# Mutating a helical minibinder against a PepSY domain

The starting design was a 64-residue minibinder with two helices lying across the strands and loops of its target, a PepSY domain-containing protein from Alcanivoracaceae.

Target sequence: MGALSMPMAQADISVEDLHGVLERSAEYGFTYYKDIEIDDDGSAEIEGWLAGNAMAKVTFSAQGAVVEERTRGERERKHSMQQSDVRAAVQAAAGEGLTRVDDVQINRKNVIEVEGQTADGKDIDVRVQLGSFDIVKVDKDD

Starting binder: MFRRRRREFRRELRFEFDDFLDEFEEELNDAIENFPVGVRREKKRAFKRLRAKLLRIFDRFLNA

Predicted starting complex, target first:
Amino acid sequence: MGALSMPMAQADISVEDLHGVLERSAEYGFTYYKDIEIDDDGSAEIEGWLAGNAMAKVTFSAQGAVVEERTRGERERKHSMQQSDVRAAVQAAAGEGLTRVDDVQINRKNVIEVEGQTADGKDIDVRVQLGSFDIVKVDKDD
Amino acid sequence: MFRRRRREFRRELRFEFDDFLDEFEEELNDAIENFPVGVRREKKRAFKRLRAKLLRIFDRFLNA
């Protein structure tokens, strides 16, 4: 091989690397999650709740540093995920072939949507019911 | 007295606008629920970017 492997820009992270994002966000103070989005530069944008129902949106760099934070004030914690719910939904999505995570979010029907890619690079969206973690729907590239 | 009321009003108006954008995003996500996966993802990300821009514009409006 004439060249070593090179870092590549990615709009997603592996399922394994998501654990680190969750741990850093919990150390920051997130107790409930609304949305976790991985940006093109590897940063993670997390929207959720801190103590006292204080809602926030925080961007963590690819190296885990806080690079932006915005409080949204106290808001009712409806349609939210605990960290264990995020992990369970991602595990369920991994069972459907998802290996890279792009976004994890919960909608107003309490369905967790795990968006990402399969090992062969196809877009996949797995929808999982909060609580039972049953698969509601799987959408894949044609 | 008037300055305190204006600050409270602006804070409340911004909170309500932010809340409105949340509701709009939920309606949009419902409306595109059955779109092809790549298209749906692109539109969700596009709206998140639009929402951020609208909040910045609204902040400038409130502080004008």
């Amino acid at each position: 091989m004439g060249a070593l492997s090179m870092p590549m820009a990615q709009a997603d992270i592996s399922v394994e690397d998501l654990h680190g994002v969750l741990e850093r966000s919990a150390e920051y103070g997130f107790t409930y999650y609304k949305d976790i989005e991985i940006d093109d530069d590897g940063s993670a944008e997390i929207e959720g709740w801190l103590a006292g129902n204080a809602m926030a949106k925080v961007t963590f760099s690819a190296q885990g540093a806080v690079v932006e934070e915005r409080t949204r004030g106290e808001r009712e914690r409806k349609h939210s995920m605990q960290q264990s719910d995020v992990r369970a939904a991602v595990q369920a999505a991994a069972g459907e072939g998802l290996t890279r995570v792009d976004d994890v979010q919960i909608n107003r029907k309490n369905v967790i949507e795990v968006e990402g890619q399969t090992a062969d690079g196809k877009d996949i969206d797995v929808r999982v019911q909060l609580g039972s973690f049953d698969i509601v729907k799987v959408d894949k590239d044609d | 007295m008037f300055r305190r009321r204006r600050r409270e009003f602006r804070r409340e108006l911004r909170f309500e606008f932010d809340d409105f954008l949340d509701e709009f995003e939920e309606e949009l996500n419902d409306a595109i629920e059955n779109f092809p996966v790549g298209v749906r993802r692109e539109k969700k990300r596009a709206f998140k970017r639009l929402r951020a821009k609208l909040l910045r514009i609204f902040d400038r409006f409130l502080n004008a």

Acidic side chains on helix 1 paired with the target's Lys34, Arg72, Arg75 and Arg108. Helix 2 had the opposite arrangement, with arginines and lysines facing target acids such as Glu37, Asp102, Glu113 and Asp123. All structures and effects described here came from computation, not from experiment.

Each trial mutated the template, meaning the best design so far, and was compared with it. Mutations always refer to the binder.

## Trial 1: D22E/D30E

On helix 1, Asp22 formed a salt bridge with target Arg72, and Asp30 with target Arg108. Lengthening both to glutamate improved predicted binding, and this variant became the template. Both bridges persisted. Binder Val37 and Gly38 gained backbone hydrogen bonds to target Asp141, while binder Arg40 lost its bridges to Glu113 and Glu115. The longer acids may have let the binder settle differently without giving up their partners.

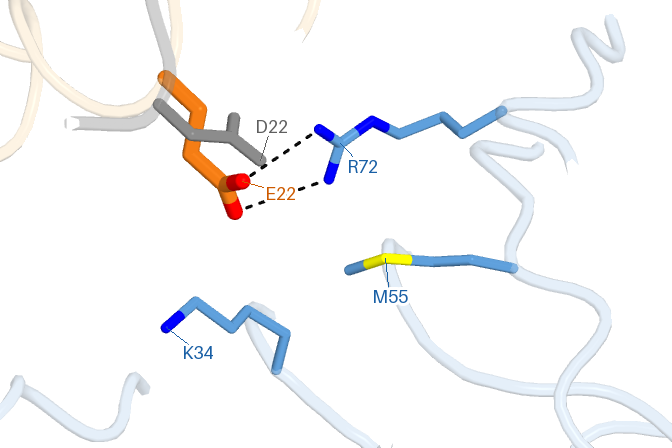
D22E beside target Lys34, Met55 and Arg72, with the old side chain gray, the new one orange and target residues blue. In every panel, a dashed line is a polar contact in that particular model; the text counts only contacts that most of the models share.

## Trial 2: E26D/V37I

Glu26 bridged target Lys34 and Arg108, and Val37, on helix 2, packed against target residues 123–125, Asp139 and Asp141. The calculation strongly disfavored the pair. Asp26 still leaned on Arg108 but lost both salt bridges. Ile37 kept the packing without the backbone hydrogen bond to Asp141. Shorter reach at position 26 was a plausible cause, though neither mutation was tested alone.

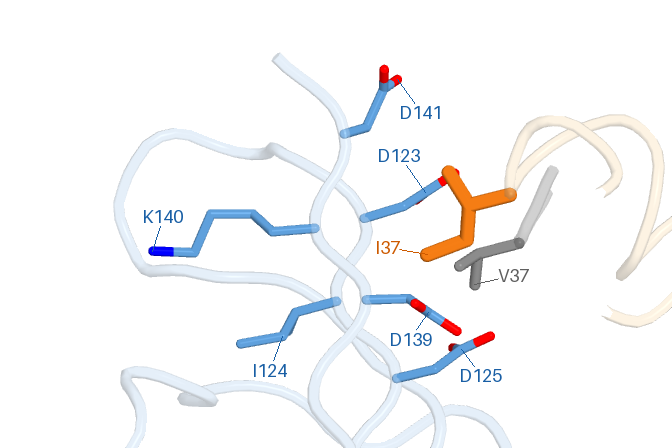
V37I among target Asp123, Ile124, Asp125, Asp139 and Asp141.

## Trial 3: R41K/K48Y/D59E

All three sites were salt-bridged to the target: Arg41 to Asp102 and Asp123, Lys48 to Asp35, Glu37 and Asp103, and Asp59 to Arg70. Predicted binding was greatly reduced. Lys41 and Glu59 retained their bridges, although Lys41 no longer packed on Asp102. Tyr48 merely rested against Glu37, so removing a positive charge from that acidic cluster probably contributed.

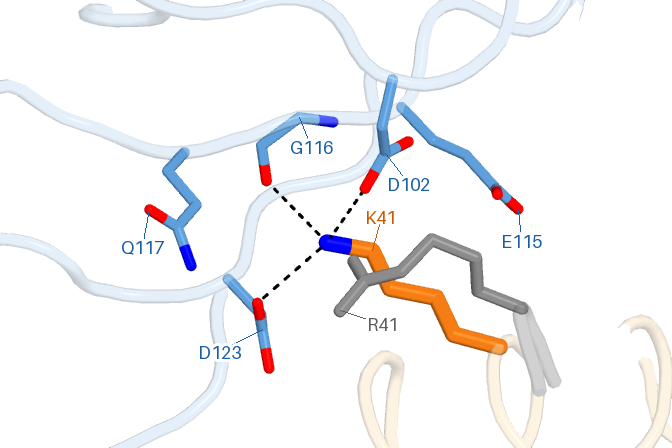
R41K near target Asp102, Glu115 and Asp123.

## Trial 4: D19L/K44S/R45F

Asp19 paired with target Arg75. Lys44 bridged target Glu113 and Glu115 and hydrogen-bonded to Gln105, while Arg45 engaged Glu37 and nearby backbone. This combination was heavily disfavored by the calculation, which could not place the binder reliably. No new contacts could be assigned, but neutralizing charged partners on both helices probably removed too much attraction.

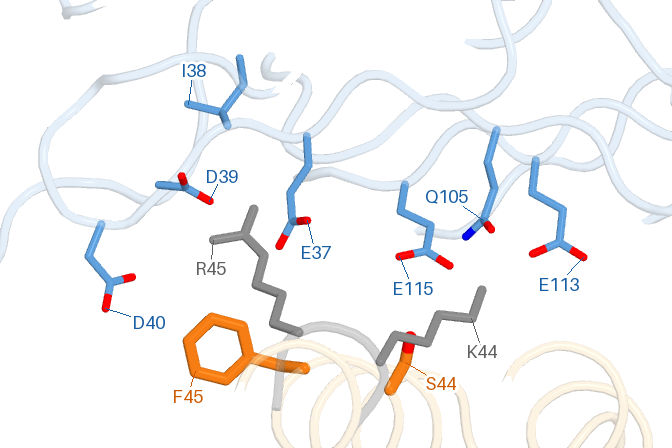
R45F and K44S with target Glu37, Gln105, Glu113 and Glu115.

## Trial 5: D18S/E26D

Asp18 bridged target Arg72 and Arg75, and Glu26 linked target Lys34 and Arg108. The mutations reduced predicted binding. Ser18 found no lasting partner, and Asp26 held Arg108 but again missed Lys34. The binder's Glu22, Glu27 and Glu30 also lost salt bridges, suggesting that helix 1 had loosened along its length.

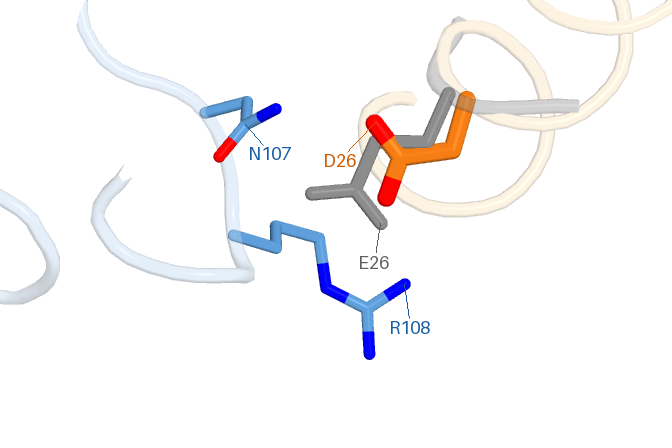
E26D beside target Asn107 and Arg108, with the old binder superimposed on the new pose.

## Trial 6: R45K/K48N

Arg45 and Lys48 shared target Glu37. Arg45 also hydrogen-bonded to the target backbone at Ile38 and Asp102, and Lys48 reached Asp35 and Asp103. The calculation disfavored this variant. Lys45 switched to target Asp40, while Asn48 offered only a hydrogen bond to Glu37. That acid was left without a salt bridge from either position, a likely cost.

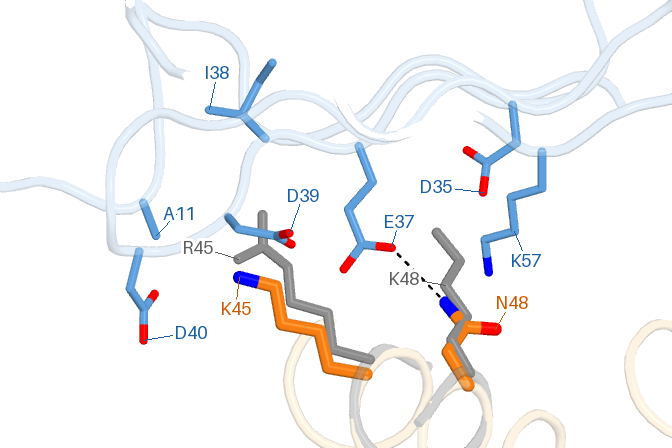
R45K and K48N around target Asp35, Glu37, Ile38 and Asp40.

## Trial 7: V37T/K44R

Val37 lay against the target patch around Ile124, and Lys44 contacted target Gln105, Glu113 and Glu115. A large reduction in predicted binding followed. Thr37 packed only on Asp125, whereas Arg44 preserved the salt bridges and traded the Gln105 hydrogen bond for packing. Threonine resembles valine in shape but replaces a methyl with a hydroxyl, so lost nonpolar contact was a reasonable suspect.

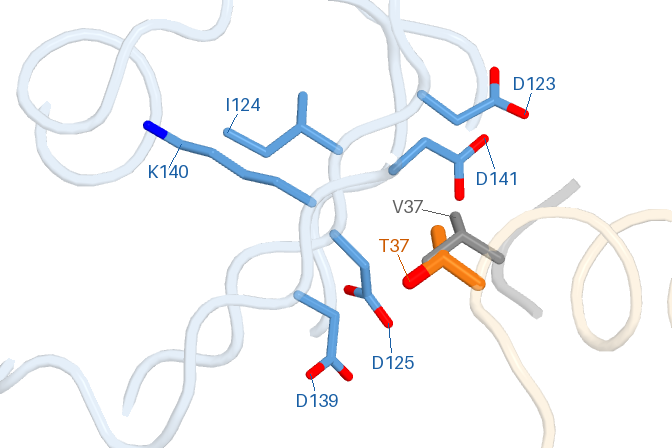
V37T facing target Asp123, Ile124, Asp125, Asp139 and Asp141.

## Trial 8: F15D/E27D

Phe15 rested on target Arg75, and Glu27 paired with target Arg108. The calculation favored the two aspartates, and they joined Glu22 and Glu30 in the template. Asp27 kept its bridge. Asp15 packed on target Arg72 and hydrogen-bonded to the Gly73 backbone, while binder Asp18 and Asp19 made new contacts with Arg72. A small acid may have suited this arginine-rich stretch better than an aromatic ring.

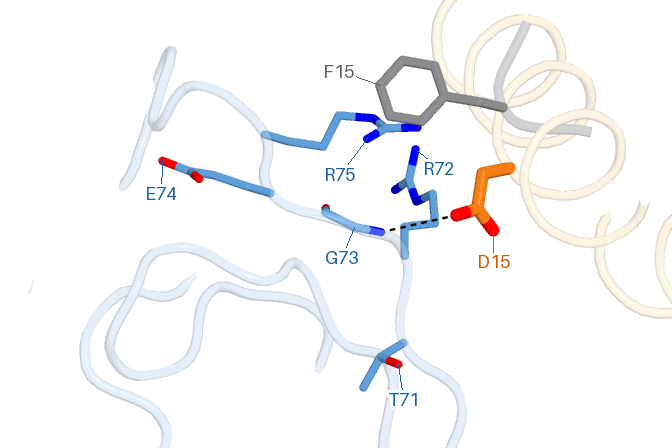
F15D alongside target Arg72, Gly73 and Arg75.

## Trial 9: D18A/E30D/R45E

In the new template, Asp18 bridged target Arg70 and Arg72, Glu30 bridged Arg108, and Arg45 bridged Glu37. With these three mutations, predicted binding was sharply reduced. Asp30 held its partner, but Ala18 could only pack on Arg72, and Glu45 made no stable contact. Placing a negative charge opposite target Glu37 probably added repulsion to the loss of salt bridges.

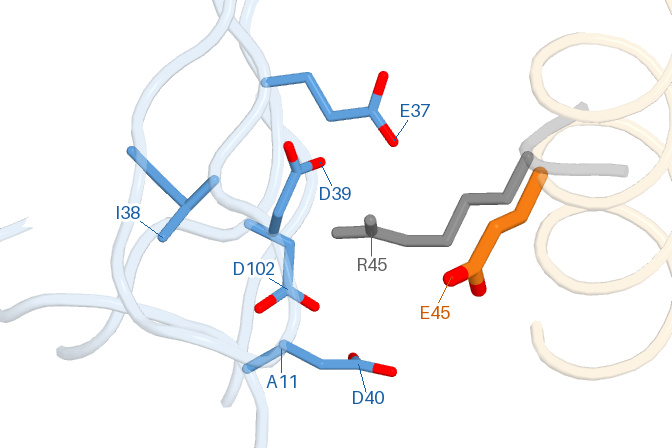
R45E opposite target Glu37, Asp39, Asp40 and Asp102.

## Trial 10: E23L/D27E

Glu23 only grazed target Arg108, with which Asp27 formed a salt bridge. Predicted binding was essentially unchanged, and the template was retained. Leu23 had no consistent target contact, and Glu27 maintained the bridge. Position 23 appeared peripheral, while position 27 seemed to accept either acid.

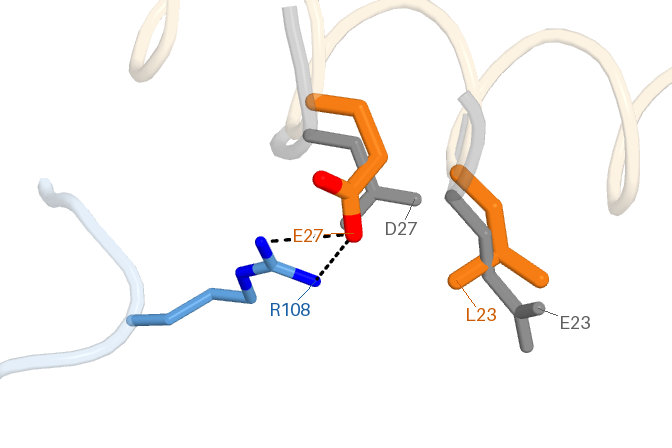
D27E and E23L near target Arg108.

## Trial 11: R40M/R41Q/R45M

These helix 2 arginines all bridged target acids: Arg40 to Glu113, Glu115 and Asp125, Arg41 to Asp102 and Asp123, and Arg45 to Glu37. Their replacement was strongly disfavored, and the calculation yielded no trustworthy placement of the binder. Methionine and glutamine are long but neutral, which suggested that this surface needed charge as well as reach.

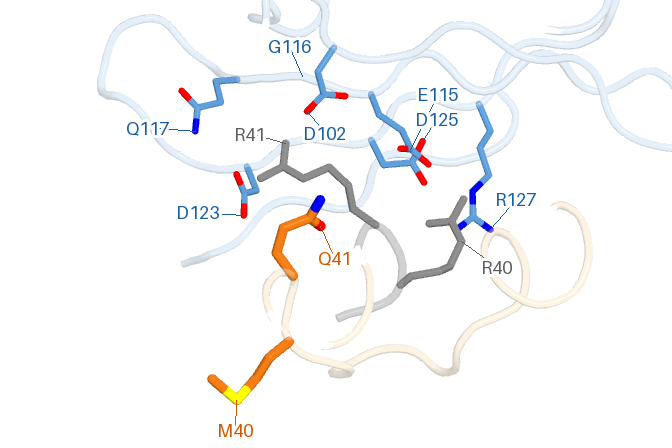
R41Q and R40M near target Asp102, Glu115, Asp123 and Asp125, with the variant overlaid on the earlier design's pose.

## Trial 12: E22W/R51K

Glu22 bridged target Lys34 and Arg72. Arg51 paired with target Glu47 while sitting near the like-charged Arg72. Predicted binding was reduced. Trp22 spread over target Lys34, Trp49, Met55 and Arg75, and Lys51 scarcely reached Glu47. The broader packing apparently did not compensate for the salt bridges lost at both positions.

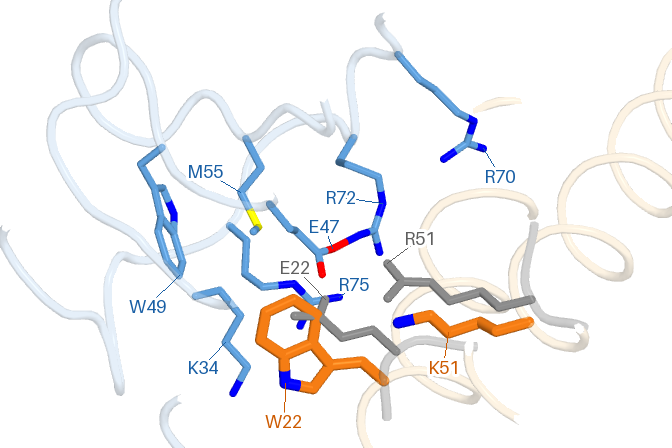
E22W and R51K among target Lys34, Glu47, Trp49, Met55, Arg72 and Arg75.

## Trial 13: E23R/K48V

Glu23 sat at the fringe of target Arg108, while Lys48 bridged target Asp35, Glu37 and Asp103. The calculation disfavored this pair by a wide margin. Arg23 made no lasting contact, and Val48 only packed on Glu37. As with tyrosine and asparagine, a neutral residue at position 48 probably left the acids uncompensated, although a positive charge near Arg108 may also have hurt.

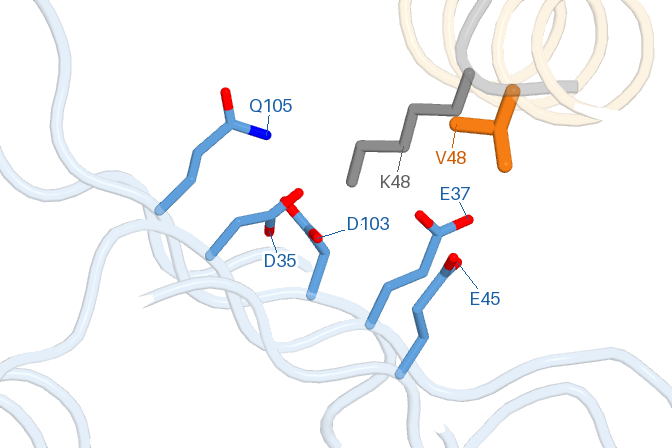
K48V facing target Asp35, Glu37 and Asp103.

## Trial 14: R40E/R41E/R51N

Arg40 and Arg41 paired with the target acids around Glu115 and Asp123, and Arg51 with target Glu47. Predicted binding was severely reduced, leaving the binder's position uncertain. The new glutamates would have faced an already negative surface, making repulsion a likely explanation.

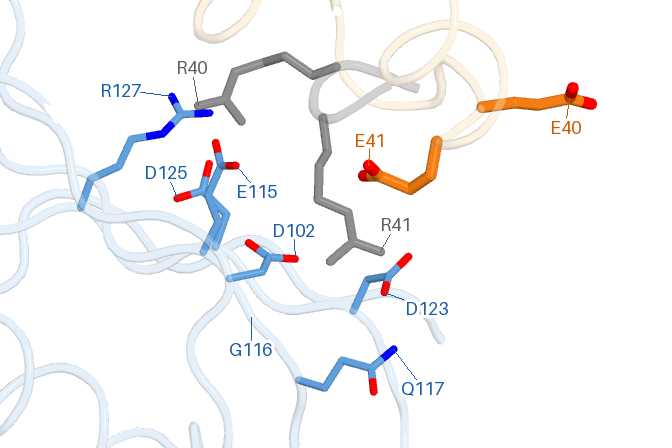
R41E and R40E near target Asp102, Glu115, Asp123 and Asp125, with the variant overlaid on the earlier design's pose.

## Trial 15: D19E/E22A/R56M

Asp19 bridged target Arg72 and Arg75, Glu22 bridged Lys34 and Arg72, and Arg56 had no regular target partner. This set was disfavored by the calculation. Glu19 kept only Arg75, and neither Ala22 nor Met56 engaged the target. Binder Glu26 also lost its bridge to Arg108. Together with the tryptophan variant, the result suggested that position 22 needed an acid.

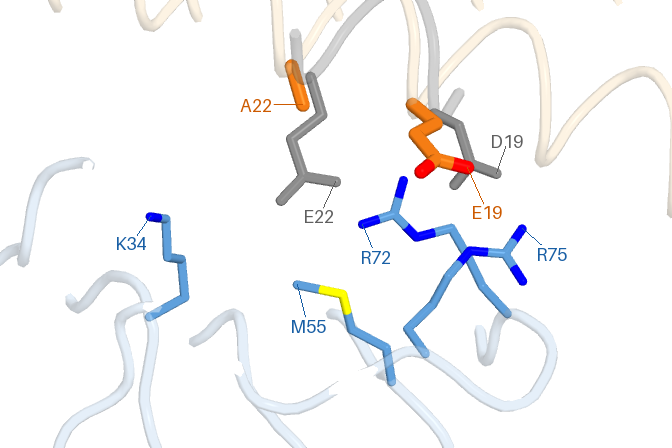
E22A and D19E near target Lys34, Arg72 and Arg75.

## Trial 16: R11K/R14L/V37I

Arg11 and Arg14, early in helix 1, had no persistent target contacts in the template, and Val37 packed on target residues 123–125. Predicted binding improved, and all three mutations were kept. Lys11 hydrogen-bonded to the backbone of target Thr71 despite lying near Arg70, which Leu14 just brushed. Ile37 extended the packing to Asp139 and Asp141, and binder Arg41 gained bonds to Ile124 and Asp125.

Extra packing and less positive charge near Arg70 may both have helped. Because V37I also appeared in the strongly disfavored trial 2, its effect either depended on context or was outweighed there by E26D.

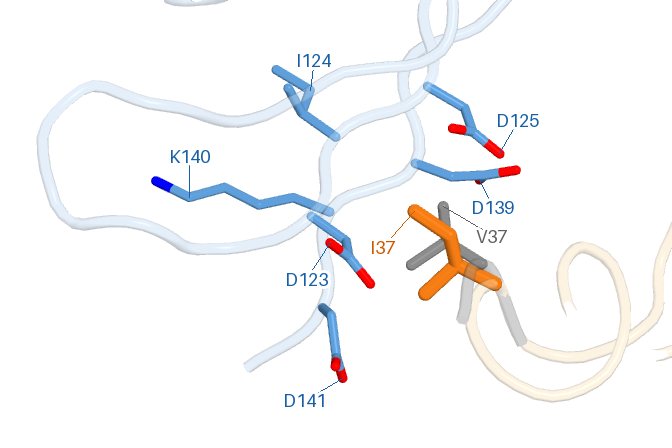
V37I against target Asp123, Ile124, Asp125, Asp139 and Asp141.

## The final design

The best design carried R11K/R14L/F15D/D22E/E27D/D30E/V37I, accumulated in trials 1, 8 and 16. Its predicted binding was greatly improved over the start, and its interface was modelled with confidence.

Final binder: MFRRRRREFRKELLDEFDDFLEEFEEDLNEAIENFPIGVRREKKRAFKRLRAKLLRIFDRFLNA

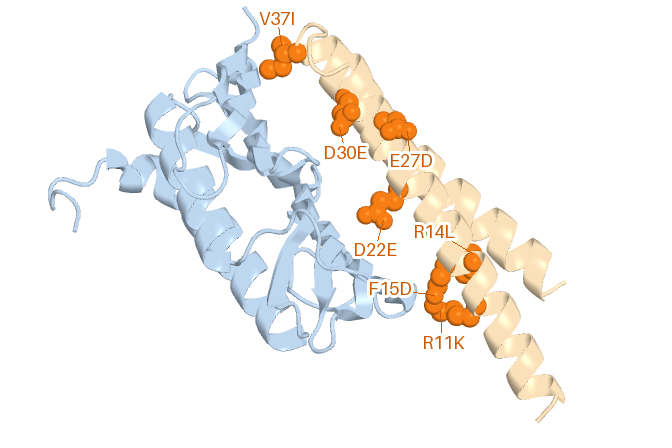
The final complex, with the target pale blue, the binder pale orange and side chains that differ from the start as orange spheres.

## What the target wanted from a binder

The predictions favored matching charges on both helices, although mutations were always combined and individual contributions remained inferences. On helix 1, they favored acids at positions 15, 18 and 19 against the target's Arg70, Arg72 and Arg75. Glutamates at 22 and 26 reached target Lys34, and acids at 26, 27 and 30 surrounded Arg108. Position 27 appeared to take either acid, and position 23 tolerated leucine.

On helix 2, the calculation favored arginine at 40, 41, 45 and 51 and lysine at 44 and 48, facing the target's acidic strands. Position 37 suited a branched nonpolar side chain, valine or isoleucine, against the patch around target Ile124.

The predictions argued against neutralizing or reversing the helix 2 charges, removing the acid at 18 or 22, shortening Glu26, or putting threonine at 37. Even substitutions that preserved charge could lose a partner, and variants that traded salt bridges for hydrophobic bulk were consistently disfavored.